# Side-chain swaps in a minibinder for a glutamine amidotransferase domain

The target was a bacterial glutamine amidotransferase type-2 domain-containing protein.

Target sequence: MSELLAISSRLPTNVGFSLERLARRGGGEGPLRDGWGVALYQDRDVALLREPRAAAESELVRFIERQTPPSTLVISHIRLATRGAPALHNTQPFIRELGGRVHVFAHNGDMPGIVVGGDVPPGRFLPVGESDSERAFCLLLDQLEAPWRAAEGATPPLAERLGLVAGFAAELRRLGPVNFLYADGETLFAHAHRRRQADGAIRPPGLHVLERRCESEEPALDGAGMTLTGAAQEVCLLASVPLSDAPWQPLDEGEVIAVVQGQTAARHPRV

Starting binder: KKRTEKLEEGFLEGKNILSVEYDDFFYIAYKEDGKLKYAVNDDVEDLSKEEIEELIKKAKKKAEEYFKKQ

Every structure described here was computed, and every conclusion about binding is a prediction rather than a measurement.

## F26→L

The binder's F26, on its third strand, rested against the target's G176 and P177. Replacing it with leucine was predicted to impair binding, and the starting design remained the current lead. No reliable pose emerged. A flat aromatic ring probably covered the proline better than a smaller, branched side chain could.

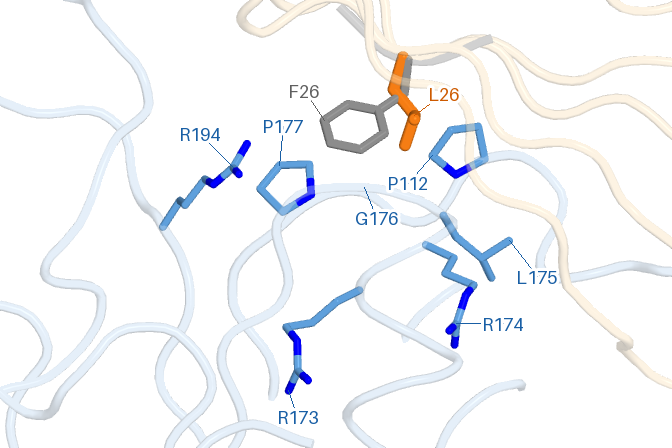
F26→L laid onto the earlier pose near target G176 and P177, with the old side chain gray, the new one orange and target residues blue. Dashes in these pictures mark polar contacts in a single prediction; only those that persist from model to model count as bonds in the text.

## E13→Q

In the loop after the binder's first strand, E13 lay against the target's L139. The glutamine candidate was predicted to bind far more tightly and became the current lead. Q13 touched the same leucine, so the contacts alone did not explain the gain. Plausibly, a neutral amide was less costly than a charge to shield from water beside a hydrocarbon.

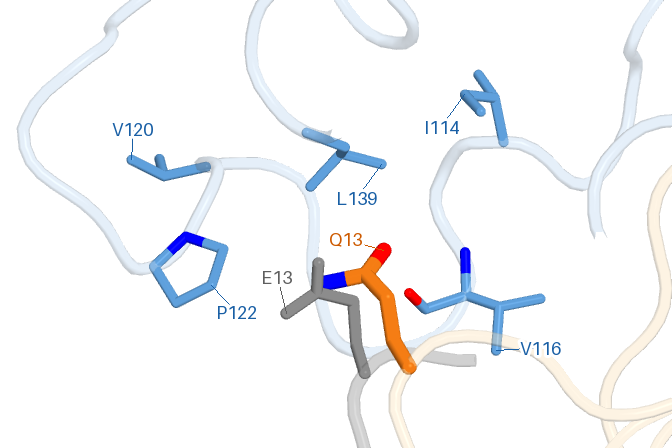
E13→Q beside target I114, V116 and L139.

## S19→D

S19, on the binder's second strand, hydrogen-bonded to the backbone of target R174. Aspartate here was predicted to be strongly deleterious and was discarded. The complex could not be modelled with confidence. Serine can donate a hydrogen bond to a backbone carbonyl, whereas a carboxylate cannot and would probably be repelled.

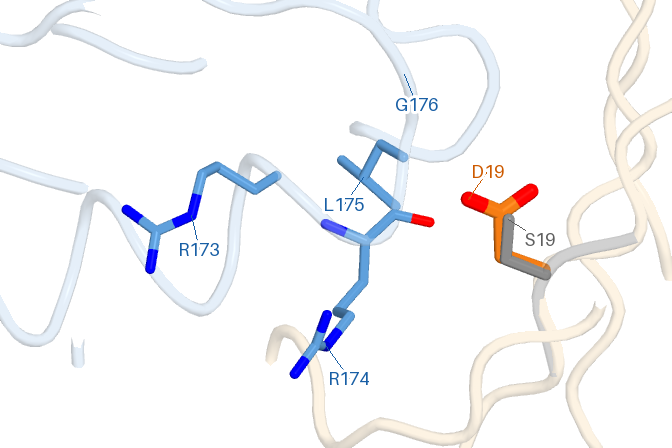
S19→D laid onto the earlier pose near target R174 and L175.

## I28→E

The binder's third strand pressed I28 against the target's G113 and L175. With glutamate in its place, predicted binding was much weaker, and the current lead stood. No dependable pose was found. The swap likely removed hydrophobic packing while burying a charge with no partner.

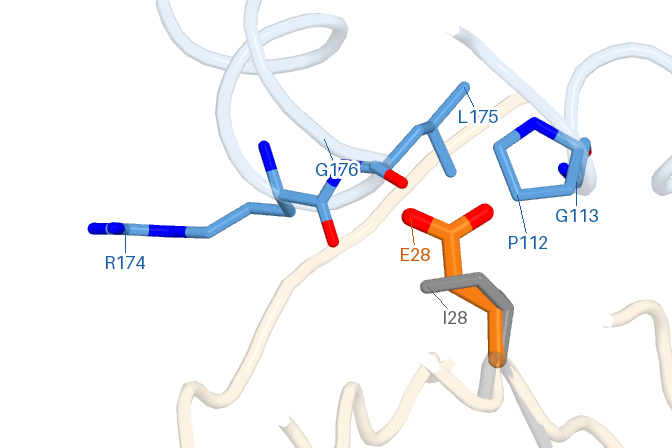
I28→E laid onto the earlier pose near target G113 and L175.

## E9→L and L12→M

Both swaps fell on the binder's first strand, where E9 made a backbone hydrogen bond to target R174 and L12 contacted target V116, E171 and L175. Together they were predicted to impair binding, and neither was kept. L9 only grazed R174, while M12 retained E171 but left the hydrophobic residues. Either the missing bond or looser packing could have been responsible.

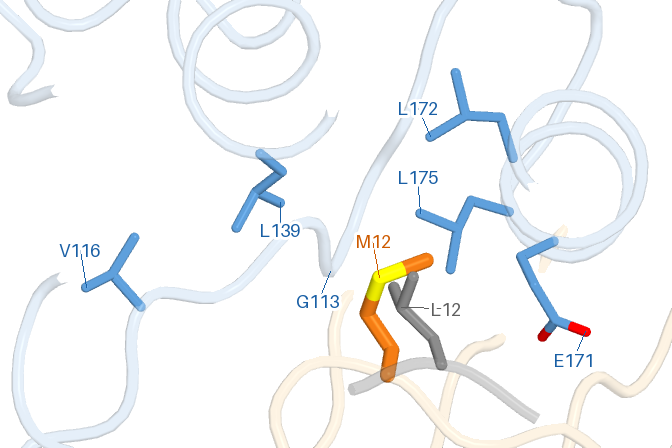
L12→M among target V116, E171 and L175.

## Q13→G

This candidate removed the binder side chain that lay against target L139. It was predicted to bind more weakly, so glutamine stayed. G13 merely brushed the target's V116 and G117, and binder K15 lost touch with G117. Removing the charge at position 13 was apparently not enough: a side chain reaching L139 also seemed useful, and glycine may have loosened the loop.

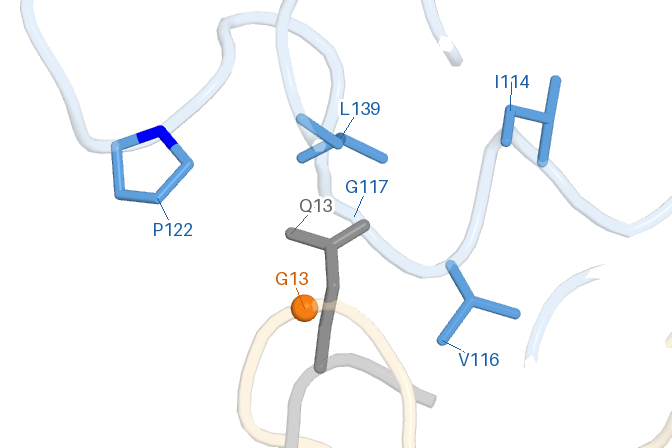
Q13→G near target V116, G117 and L139.

## N41→F

N41, in a binder loop, made only glancing contact with the target's D110 and P112. Phenylalanine was predicted to impair binding severely and was not adopted. Without a trustworthy pose the cause was uncertain, but a rigid, nonpolar ring may have crowded D110 and displaced water without offering a polar partner.

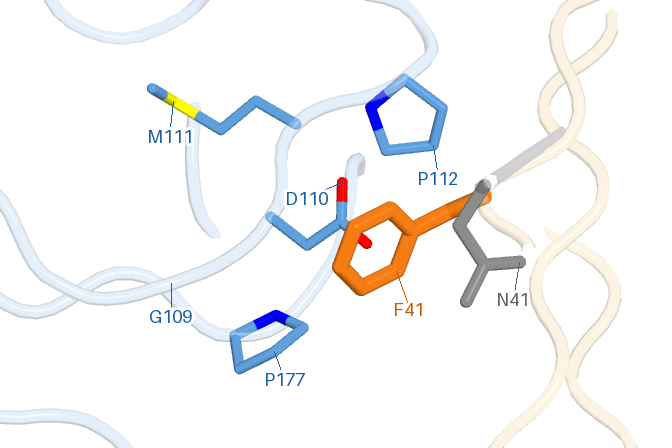
N41→F laid onto the earlier pose near target D110 and P112.

## L12→F

The binder's L12 sat against target V116, E171 and L175. A large predicted improvement in binding followed the swap to phenylalanine, making this candidate the current lead. F12 kept those partners and added I114, L139 and L172, suggesting that the ring filled a hydrophobic pocket that leucine had only partly occupied. Binder Q13 and K15 gained hydrogen bonds to target E171 and V116, respectively, although binder S19 lost its bond to R174.

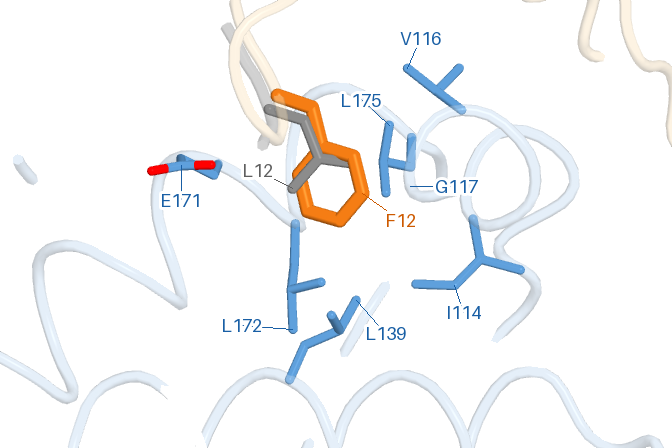
L12→F among target I114, V116, L139, E171, L172 and L175.

## K15→E

On the binder's second strand, K15 lay along target V116 and hydrogen-bonded to its backbone. Reversing the charge was predicted to be highly deleterious, and lysine was retained. The candidate had no well-defined pose. Glutamate probably failed to replace lysine as a donor to the backbone, and its shorter hydrocarbon stem offered the valine less.

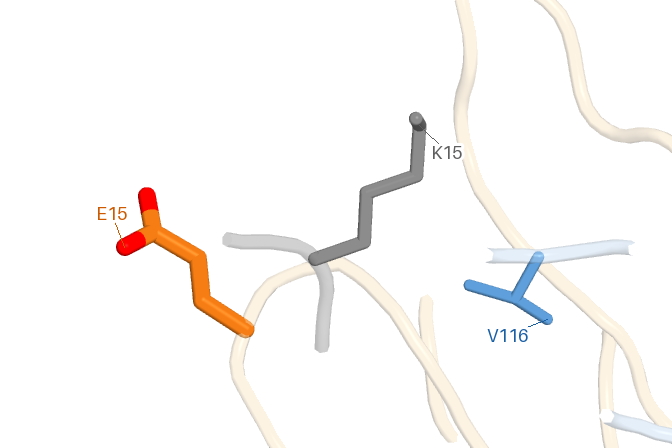
K15→E laid onto the earlier pose beside target V116.

## F12→D

The binder's F12 nestled among target I114, V116, L139, E171, L172 and L175. The aspartate candidate was predicted to bind far more weakly, leaving the current lead in place. It could not be positioned reliably. A short, charged side chain would presumably leave the pocket underfilled and face repulsion from E171.

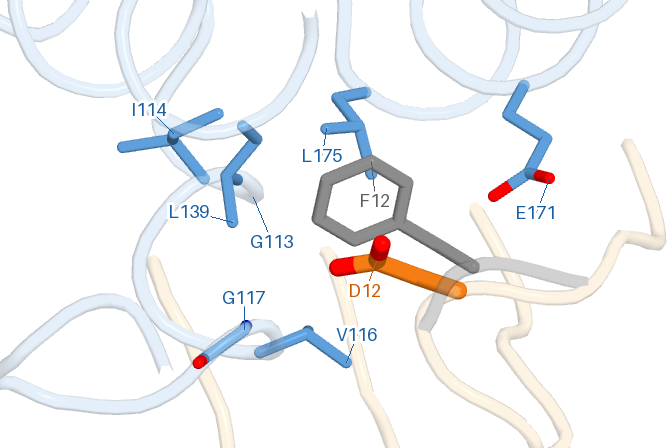
F12→D laid onto the earlier pose near target I114, L139, E171 and L175.

## N41→R

Arginine next replaced the binder asparagine that skimmed target D110 and P112. The swap was predicted to be neutral and was not carried forward. R41 formed a salt bridge with D110 but also approached the like-charged target R196, while binder Q13 and K15 lost their hydrogen bonds to E171 and V116. Gains and losses may have cancelled. Compared with phenylalanine, the result suggested that this position tolerated a large side chain if it was flexible and polar.

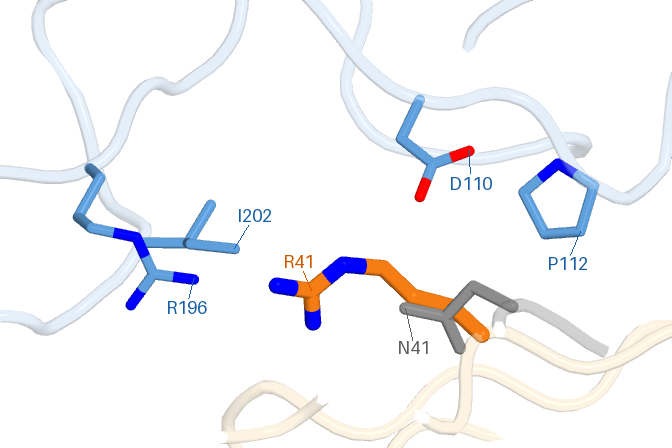
N41→R near target D110, P112 and R196.

## Y30→L

Y30, on the binder's third strand, leaned on target V116. Leucine was predicted to weaken binding greatly, so tyrosine remained. L30 still touched V116, but binder F12 no longer did, K15 lost its hydrogen bond there, and Q13 drew away from target G117. The larger ring may have braced this target loop against several binder residues at once.

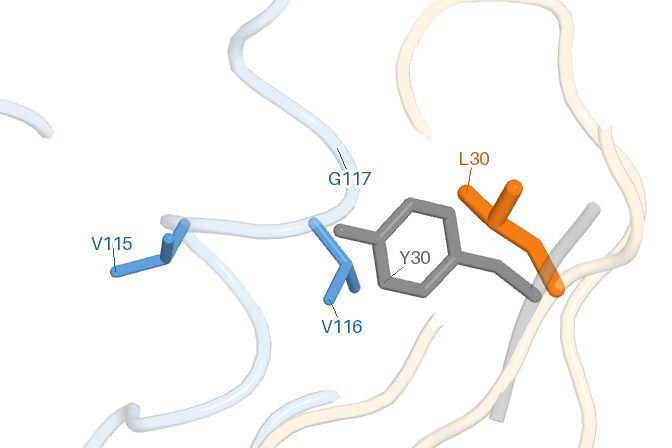
Y30→L beside target V115, V116 and G117.

## I17→Q and D43→H

The binder's I17, on the second strand, contacted target V116 and R174. Its loop residue D43 formed a salt bridge with target R83, close to the like-charged D110. The paired swaps were predicted to be very deleterious and were dropped. No convincing pose resulted. Lost hydrophobic packing, a lost ion pair or both could have explained this.

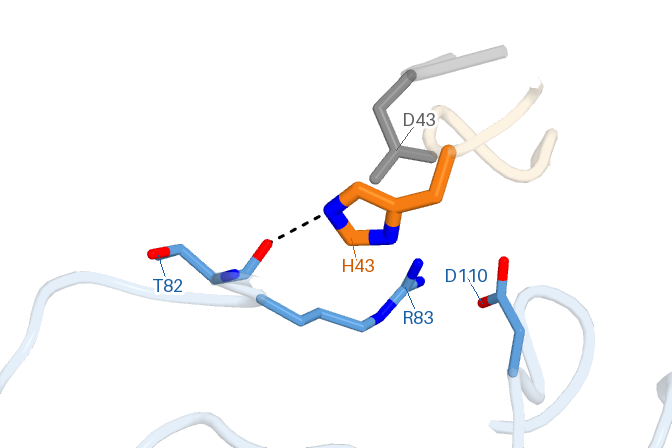
D43→H near target T82, R83 and D110.

## F11→E and Y27→F

F11, on the binder's first strand, scarcely reached target E171 and R174, and Y27, on the third, had no consistent target contact. This pair was predicted to be beneficial, and both swaps entered the current lead. E11 made a backbone hydrogen bond to R174, while F27 remained without a steady partner. Binder Q13 added a hydrogen bond to E171, and binder F26 and N41 settled against target D110. Glutamate may have suited the neighboring arginine, but an indirect effect of F27 was also possible, and neither swap was tested alone.

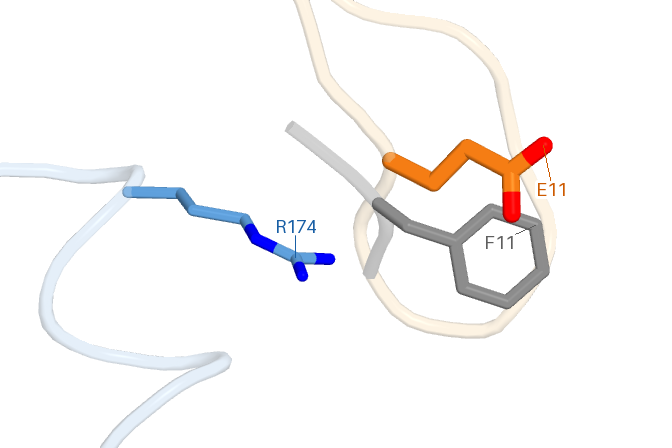
F11→E beside target R174.

## F26→T

In the current lead, binder F26 spanned target D110, P112, P177 and I202. Predicted binding weakened with threonine, which was rejected. T26 reached only P112, and binder E45 lost its salt bridge to target R196. As with leucine, a smaller side chain seemed unable to cover this broad surface.

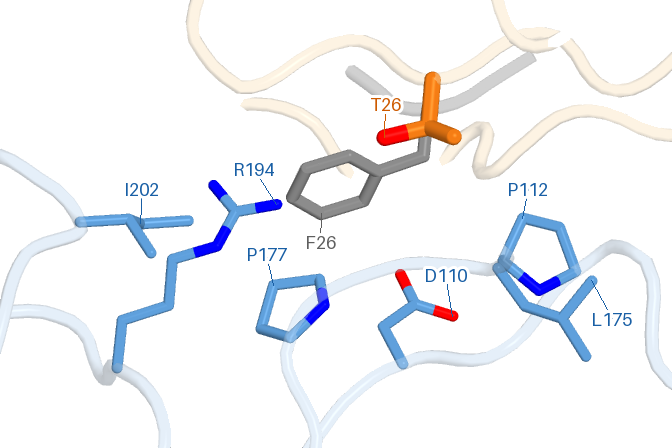
F26→T near target D110, P112, P177 and I202.

## F12→L

This swap restored leucine where the binder's F12 contacted target I114, L139, E171, L172 and L175. It was predicted to impair binding, and phenylalanine was kept. L12 touched only I114, and hydrogen bonds from binder E11 to R174 and from Q13 to E171 disappeared. The reversal supported the inference that the ring both filled the pocket and positioned its neighbors.

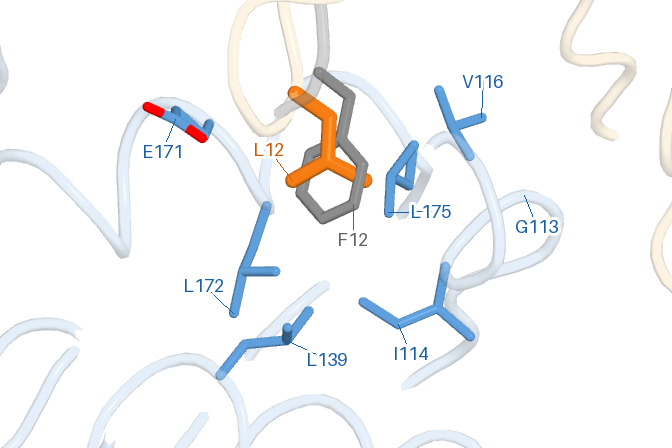
F12→L among target I114, L139, L172 and L175.

## What the predictions favor

The best design carried F11→E, L12→F, E13→Q and Y27→F. It had a confidently modelled interface and was predicted to bind far more tightly than the starting design.

Final binder: KKRTEKLEEGEFQGKNILSVEYDDFFFIAYKEDGKLKYAVNDDVEDLSKEEIEELIKKAKKKAEEYFKKQ

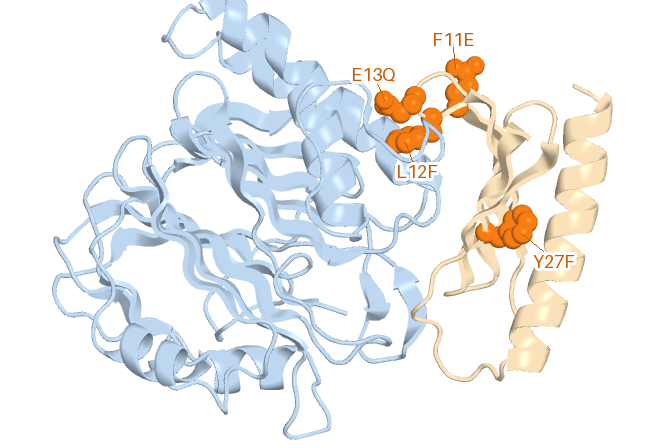
The final complex, with the target pale blue, the binder pale orange and the changed side chains as orange spheres.

The predictions favored phenylalanine at binder position 12, in the pocket formed by target I114, L139, E171, L172 and L175. Beside it, neutral glutamine at 13 could both lie against L139 and hydrogen-bond to E171. Aromatic rings were also preferred at binder positions 26, over target P112 and P177, and 30, against V116. Hydrophobic I28 covered target P112, G113 and L175, while K15 supplied a hydrogen bond to the backbone of V116.

Acidic binder residues suited the target's arginines, with E21 pairing with R194, and D24 and E45 with R196, though these were never varied. Support for E11, near target R174, and for retaining I17 and D43 came only from paired swaps.

The predictions argued against acids at binder positions 12, 13, 15, 19 and 28, where they would face hydrophobic surface or target backbone. They also disfavored smaller side chains at 12, 26 and 30, glycine at 13 and phenylalanine at 41, where asparagine or arginine served about equally well.